The target is a DUF1569 domain-containing protein from Litoribacter.

Target sequence: MDKQLFQKLKLLQADQKPSFGIMTPQHMVEHLILTLKLSQGKIQVPTIKPTPEALAIKHNIIVEKENIPRGIQAPGTNGTLLPLRYNSLEEAKAELLKAWQQFELYYFQHTDATNVHPFFGELNYSEWKSFHSKHFQHHFSQFDIDFKH

Starting minibinder sequence: QITYAELIEKINKKQYKNIMKMIKKLRKKIKNLAANGDDGDDDDDDDDGDDSSKVRKKLLSLIEQLEDLVEVYKL

Predicted complex (target, then binder):
């Protein structure tokens, strides 16, 4: 993962337009950073009981390894983007690489930990790692970058 | 048949909407603090950290946390 992420980030350019969705390259990178922080409990969501529909989708993505469909807008966002937090795409790329290493370290240190996914409920390390792989693949595909899981 | 996209939208729409309402309320509170205490003409040495300044920092931190939540509700 670390080696692929480093190589694929080199292909991402600041002025690149997405093939679907509205994210700029830096918005996409910052989105992935926050999702990694979520998986470590650095962002806490309310404890939820996933719906049967959410559990079916979790199973399809995490167990069956199905791709996240292209062209889905986030629920209720209406195409809004949050303000960027890093000064440049290159700074955000460095932070994403660091965030991935921190994710692996967190679960090495807390092997049995779970953290809540807002859609799927509590996920363990294996489930989070599988989700992140599909989620990275989905978002890199916005910029025509093939990300293997 | 409901598509994957429609299922995601149904499940997360209420949570996203509530978080955005909270962000809006907090931004209004910060705006009201600025209107009430916006007479500081001190430009480089205002180290006292009055209660209004501390409240503003806490509200901005809370907004940042809520914006994190909004972002993690996206796919």
């Amino acid at each position: 993962m670390d080696k692929q992420l480093f190589q694929k980030l080199k292909l991402l350019q600041a002025d690149q337009k997405p093939s679907f969705g509205i994210m700029t390259p830096q918005h996409m990178v910052e989105h992935l950073i926050l999702t990694l922080k979520l998986s470590q409990g650095k962002i806490q969501v309310p404890t939820i009981k996933p719906t049967p529909e959410a559990l079916a989708i979790k199973h399809n993505i995490i167990v069956e390894k199905e791709n996240i469909p292209r062209g889905i807008q986030a629920p209720g966002t209406n195409g809004t983007l949050l303000p960027l937090r890093y000064n440049s795409l290159e700074e955000a790329k460095a932070e994403l690489l660091k965030a991935w290493q921190q994710f692996e370290l967190y679960y090495f240190q807390h092997t049995d930990a779970t953290n809540v996914h807002p859609f799927f409920g509590e996920l363990n390390y294996s489930e989070w790692k599988s989700f992140h792989s599909k989620h990275f693949q989905h978002h890199f595909s916005q910029f025509d970058i093939d990300f293997k899981h | 048949q409901i598509t994957y996209a429609e299922l995601i939208e149904k499940i997360n729409k209420k949570q996203y909407k509530n978080i955005m309402k909270m962000i809006k309320k907090l931004r209004k509170k910060i705006k009201n603090l600025a209107a009430n205490g916006d007479d500081g003409d001190d430009d480089d040495d205002d180290d006292d950290g009055d209660d209004s300044s501390k409240v503003r920092k806490k509200l901005l931190s809370l907004i940042e946390q809520l914006e994190d939540l909004v972002e993690v509700y996206k796919l």

All structures and binding changes described here are computational predictions, not experimental observations.

The first candidate carried Y16W, in the binder's first helix, and predicted affinity held steady. The tyrosine had rested against target loop residues G76 and T77, whereas the tryptophan only grazed P75, G76 and T80. The larger ring apparently found no better seat, and the starting design remained the baseline.

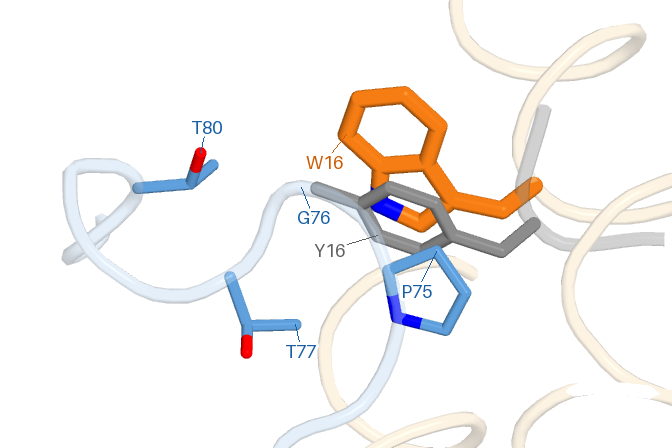
Y16W beside target P75, G76, T77 and T80, with the old side chain gray, the new one orange and target residues blue. In every panel, a dashed line is a polar contact in that particular model; the description keeps to bonds found in a majority of the models.

N12V in the first helix and D68I in the second were together predicted to be tolerated, without displacing the baseline. The valine kept the asparagine's contact with target F119 and exchanged P75 for A74. The isoleucine gave up the aspartate's salt bridge to target R85 but added L34 alongside I43, so nonpolar packing may have offset the lost charge pair.

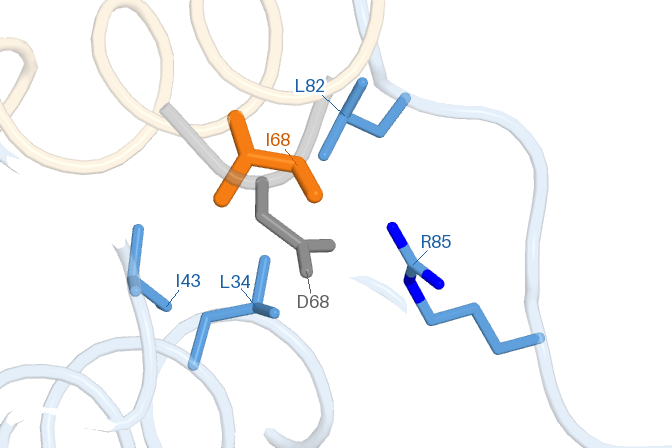
D68I with target L34, I43, L82 and R85.

Y73I, at the end of the second helix, came out ahead in the prediction and became the baseline. Both side chains lay against target P118, so the gain was not obvious locally. Elsewhere, binder A5 and I8 reached target P69, and binder E9 formed a hydrogen bond to the backbone of target Q73. The smaller side chain may have let the binder settle differently.

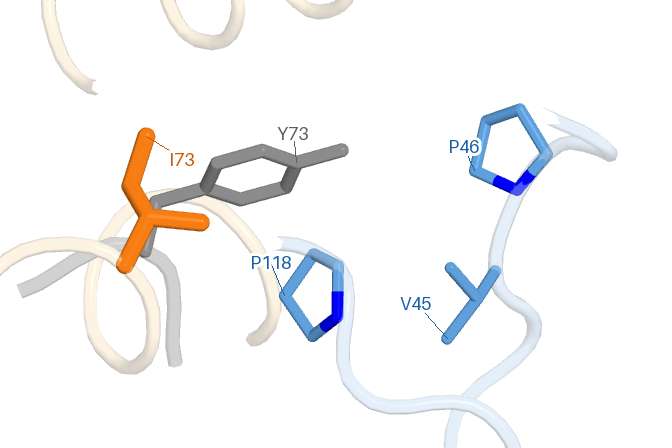
Y73I with target V45, P46 and P118.

With I8V, D68Q and V72I, predicted affinity fell, and the edits were dropped. Shortening binder I8 removed its contact with target P69, and neutral Q68 lost the salt bridge to target R85. Binder position 72 still met target L34 and L38. Either loss could have mattered, although the earlier D68I candidate had done without that salt bridge at no net cost.

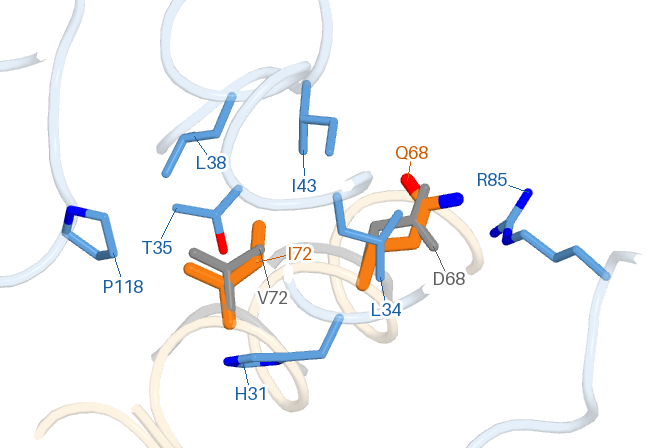
V72I and D68Q with target H31, L34, T35, L38, I43, R85 and P118.

For N12Q and I19F, both in the first helix, the predicted effect was strongly positive, and both were carried forward. The glutamine touched target P75 and F119, as the asparagine had. Binder I19 had made no lasting contact, but phenylalanine reached target P46 and P118. Proline rings offer good surfaces for aromatic packing, which makes F19 the likelier contributor, though neither edit was tested alone.

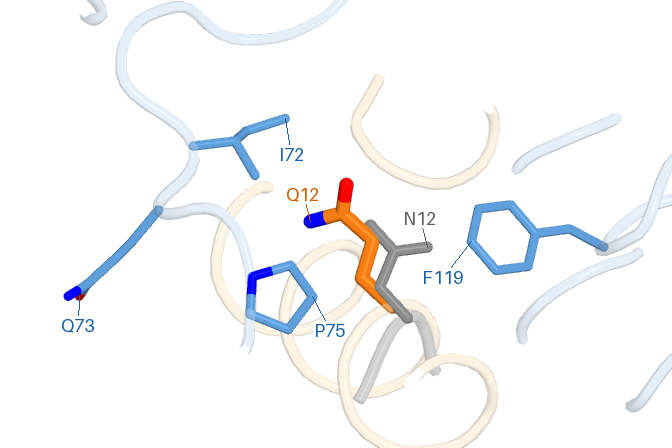
N12Q with target I72, Q73, P75 and F119.

The candidate combining F19W and K74S came out behind in the prediction and was discarded. The tryptophan held on to target P118 but lost P46, suggesting a poorer fit for the bulkier ring. In the binder's terminal loop, serine kept the backbone hydrogen bond to target H31 but lacked the lysine's contact with target A74.

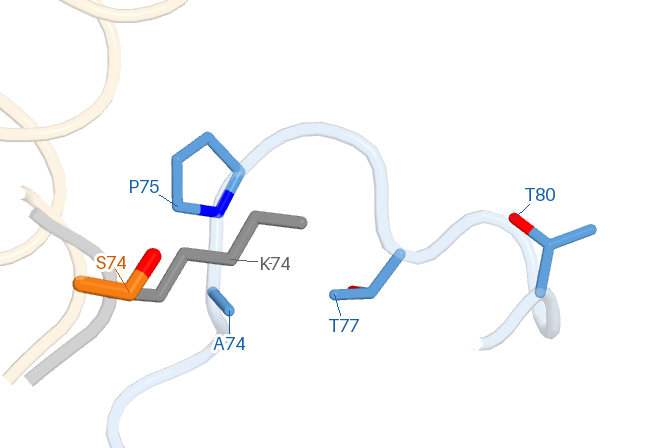
K74S with target A74, P75, T77 and T80.

Y16H, L69R and K74P were together predicted to be severely damaging, so the baseline stood. The histidine retained target P75 but lost G76, while the proline preserved the lysine's contacts. The arginine hydrogen-bonded to the backbone of target Q44 and stayed against V45, but left I43. Binder F19 also parted from target P118. A charge beside a nonpolar patch, or proline's backbone constraints, could have disturbed the fit.

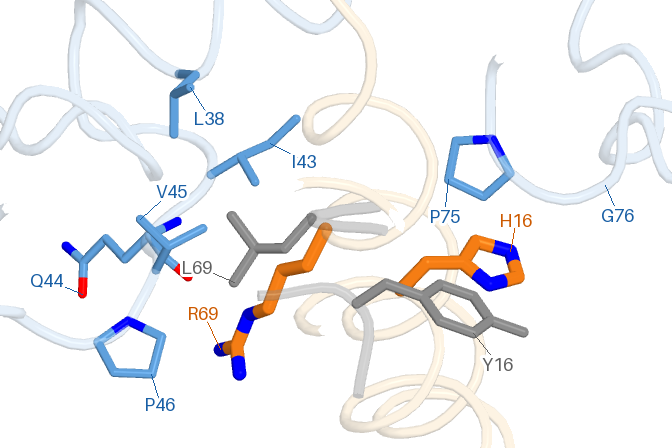
L69R and Y16H with target L38, I43, Q44, V45, P46, P75 and G76.

Y4L with Y16I left predicted affinity about level and was not adopted. Near the binder's amino terminus, leucine kept target I57 and P69 while losing N60. The isoleucine moved from target P75 and G76 to T77. Neither position seemed to require an aromatic ring in this setting.

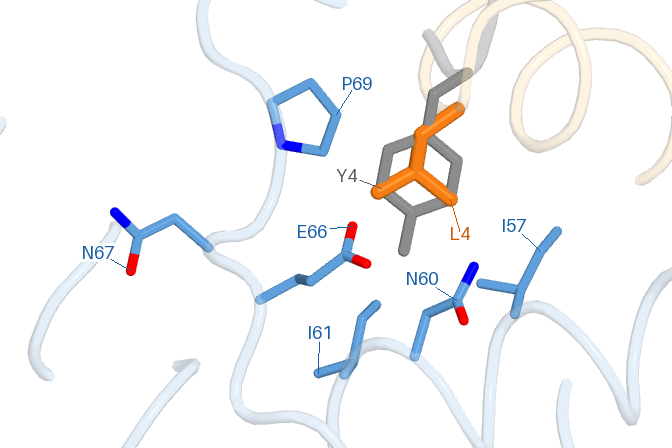
Y4L with target I57, N60, I61, E66, N67 and P69.

When E9N, D68W and I73Y were combined, predicted affinity fell sharply, and none was retained. The asparagine preserved the glutamate's contacts, including the hydrogen bond to target Q73. The tryptophan stayed on target L34 and I43 without the R85 salt bridge, and the tyrosine kept P118 and F119 while undoing an earlier favorable edit. Binder F19 lost target P118, so the added bulk may have unsettled neighboring packing.

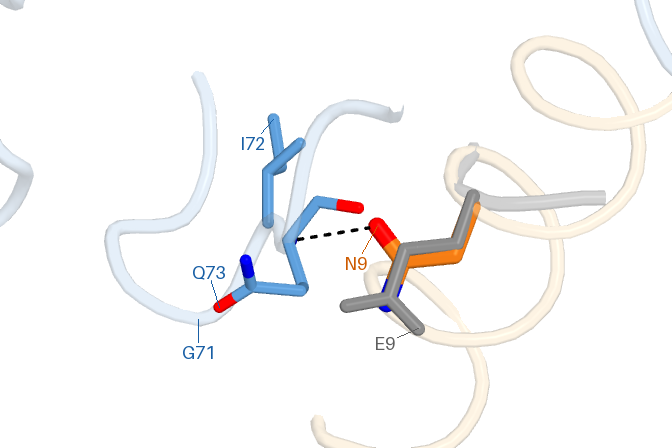
E9N with target G71, I72 and Q73.

Y16W, now made on the baseline containing Q12 and F19, was predicted to be neutral. Tryptophan lay against target P75 and G76 just as tyrosine did. Its extra surface recruited no new partner, and the tyrosine stayed.

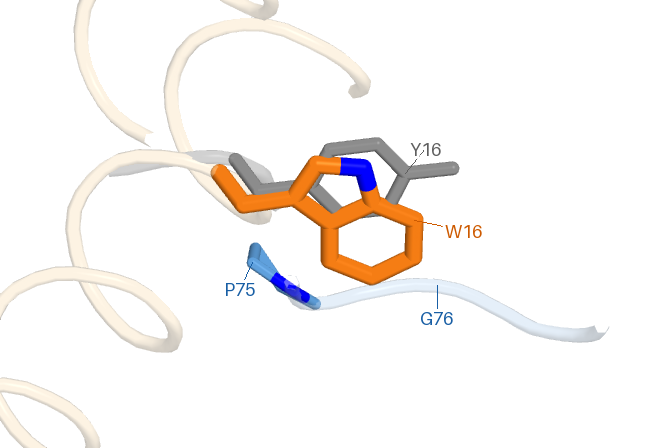
Y16W with target P75 and G76.

The predicted effect of E9Q and K13R was negligible, leaving the baseline unchanged. The glutamine still hydrogen-bonded to the backbone of target Q73, an interaction that needs no charge. The arginine settled against target P75, which the lysine had only brushed, but binder Q15 and I73 lost their packing against target F119.

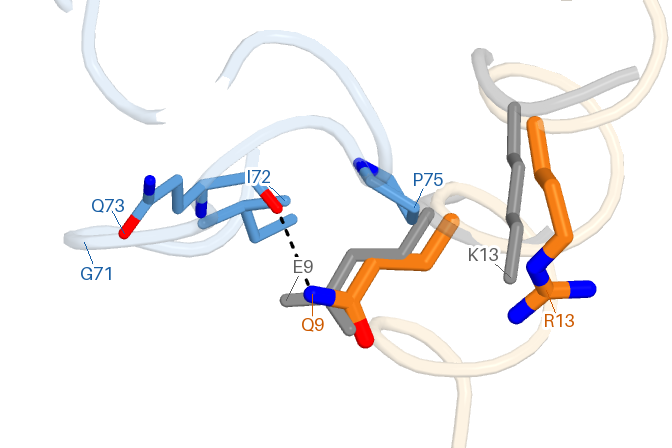
E9Q and K13R with target G71, I72, Q73 and P75.

Y4M was predicted to be tolerated but offered no advantage and was not kept. Methionine touched the same target residues as tyrosine: I57, N60 and P69. As with leucine, a nonpolar chain seemed able to stand in for the ring.

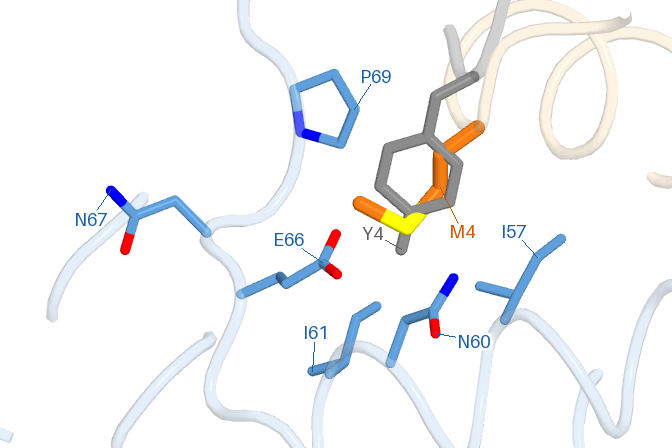
Y4M with target I57, N60, I61, E66, N67 and P69.

Q15F, in the first helix, came out even in the prediction, and the baseline retained glutamine. Phenylalanine replaced a hydrogen bond to the backbone of target P118 with packing against I48 and P118, while keeping F119. Binder F19 lost P118 in turn, so the neighboring rings may have competed for the same surface.

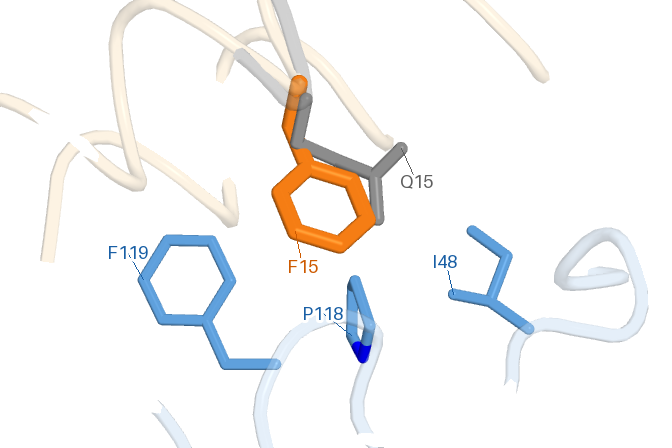
Q15F with target I48, P118 and F119.

M22R, K31E and E64L were jointly predicted to be advantageous, and this candidate became the baseline. Arginine stayed against target P46, as methionine had, and binder position 31 made no stable target contact in either form. Binder E64 had by then lost its original hold on target R85; L64 packed against that arginine and hydrogen-bonded to it through its own backbone. Binder I8 also gained target F119, and Q15 gained P50. The renewed R85 contact may have helped, but no edit could be credited separately.

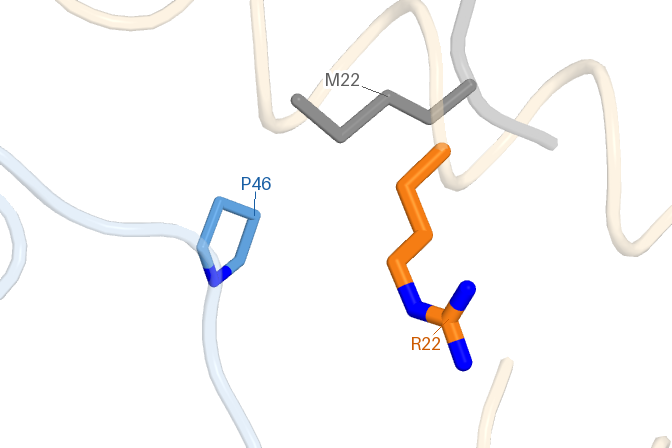
M22R with target P46.

The predicted effect of K14R and L75I was negative, and both were set aside. The arginine merely skimmed target T51, where lysine had made no consistent contact. At the binder's carboxyl terminus, isoleucine met target I68 and F119 but gave up the leucine's packing on F131 and backbone hydrogen bond to H139. Binder Q15 also lost target P50 and its hydrogen bonds to the T51 and F119 backbones. Branching close to the backbone may have suited the terminal site less well.

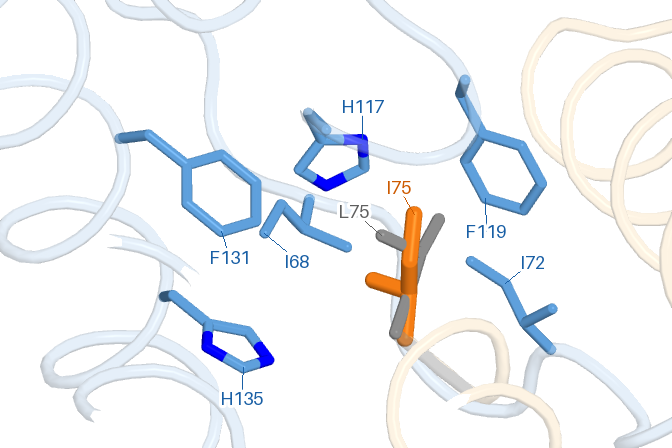
L75I with target I68, I72, H117, F119, F131 and H135.

Y16W on this newer baseline came out behind in the prediction and was rejected. Here the tyrosine touched target P75 and P118, and tryptophan traded P118 for G76. Binder Q15 again lost its contacts with target P50 and the T51 and F119 backbones. An edit that had twice been neutral thus carried a cost, perhaps because this region now had more to lose.

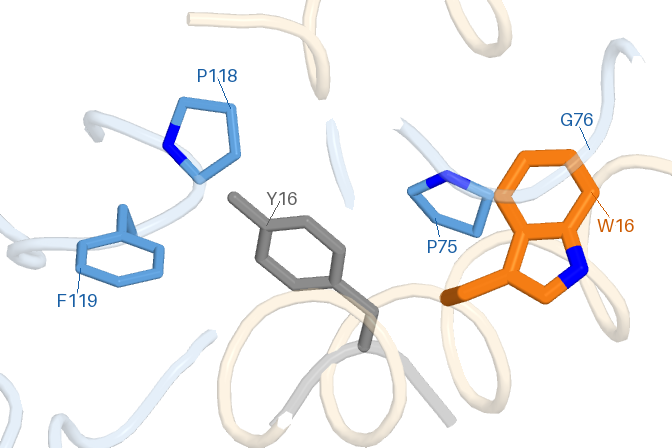
Y16W with target P75, G76, P118 and F119.

Predicted affinity fell with I11M and E67D, so neither was carried forward. Methionine kept the isoleucine's partners, target E53 and F119. The shorter aspartate still touched target L82 but no longer formed a salt bridge with R85, and binder L64 lost its hydrogen bond to that arginine. Insufficient reach was a plausible cause, although binder Y4 and I8 lost packing too.

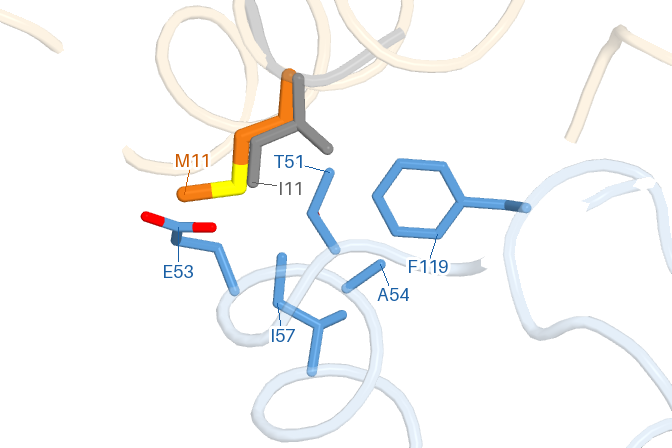
I11M with target T51, E53, A54, I57 and F119.

Y4M, N36T and K57E were together predicted to be damaging, and the baseline was kept. Methionine matched the tyrosine's contacts with target I57 and P69, and binder positions 36 and 57 had no persistent target partners before or after. Binder Q15 lost target P50 and its hydrogen bonds to T51 and F119, but the edited residues' own contacts did not explain the decline.

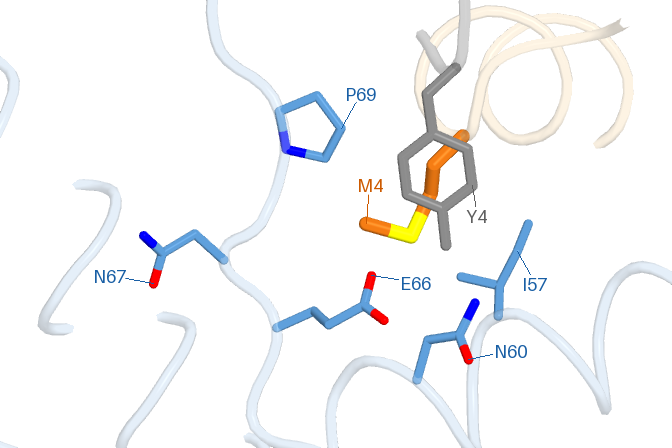
Y4M with target I57, N60, E66, N67 and P69.

The best design combined N12Q, I19F, M22R, K31E, E64L and Y73I. It came out far ahead of the start in the prediction, with a confidently modelled interface.

Final sequence: QITYAELIEKIQKKQYKNFMKRIKKLRKKIENLAANGDDGDDDDDDDDGDDSSKVRKKLLSLILQLEDLVEVIKL

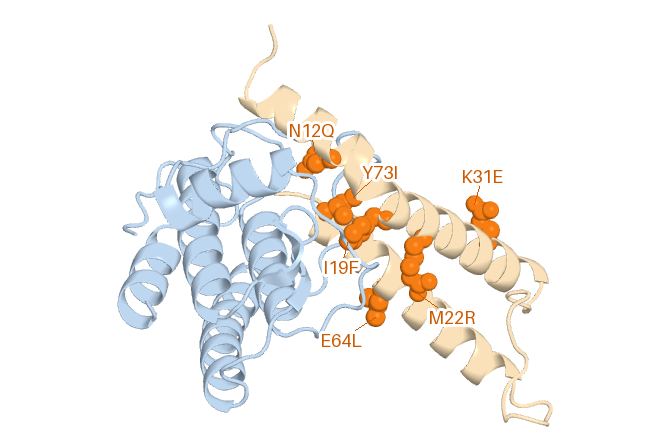
The whole final complex, with the target pale blue, the binder pale orange and side chains that differ from the start as orange spheres.

The predictions favored well-fitted nonpolar packing supported by a few polar contacts. On the binder's first helix, I8 and I11 covered target F119, Q12 and Y16 met P75, and phenylalanine at position 19 spanned V45, P46, I48 and P118. Glutamine at position 15 supplied hydrogen bonds to the target backbone, and several candidates that lost them fell behind. Binder positions 4 and 9 appeared more permissive, accepting tyrosine, leucine or methionine at the former and glutamate or glutamine at the latter.

On the second helix, the predictions favored L64 and the acidic E67 and D68 around target R85, with E71 hydrogen-bonded to target H31. They also favored nonpolar L69 and V72 against target V45, L34 and L38, isoleucine over tyrosine at binder position 73, and a terminal leucine against target F131.

Extra bulk was generally unrewarded: tryptophan at binder position 16, 19 or 68 never featured in a predicted gain. Shortening binder I8 or E67, placing a charge at 69, and replacing K74 or L75 also looked best avoided, with the caution that each was tested only alongside other edits.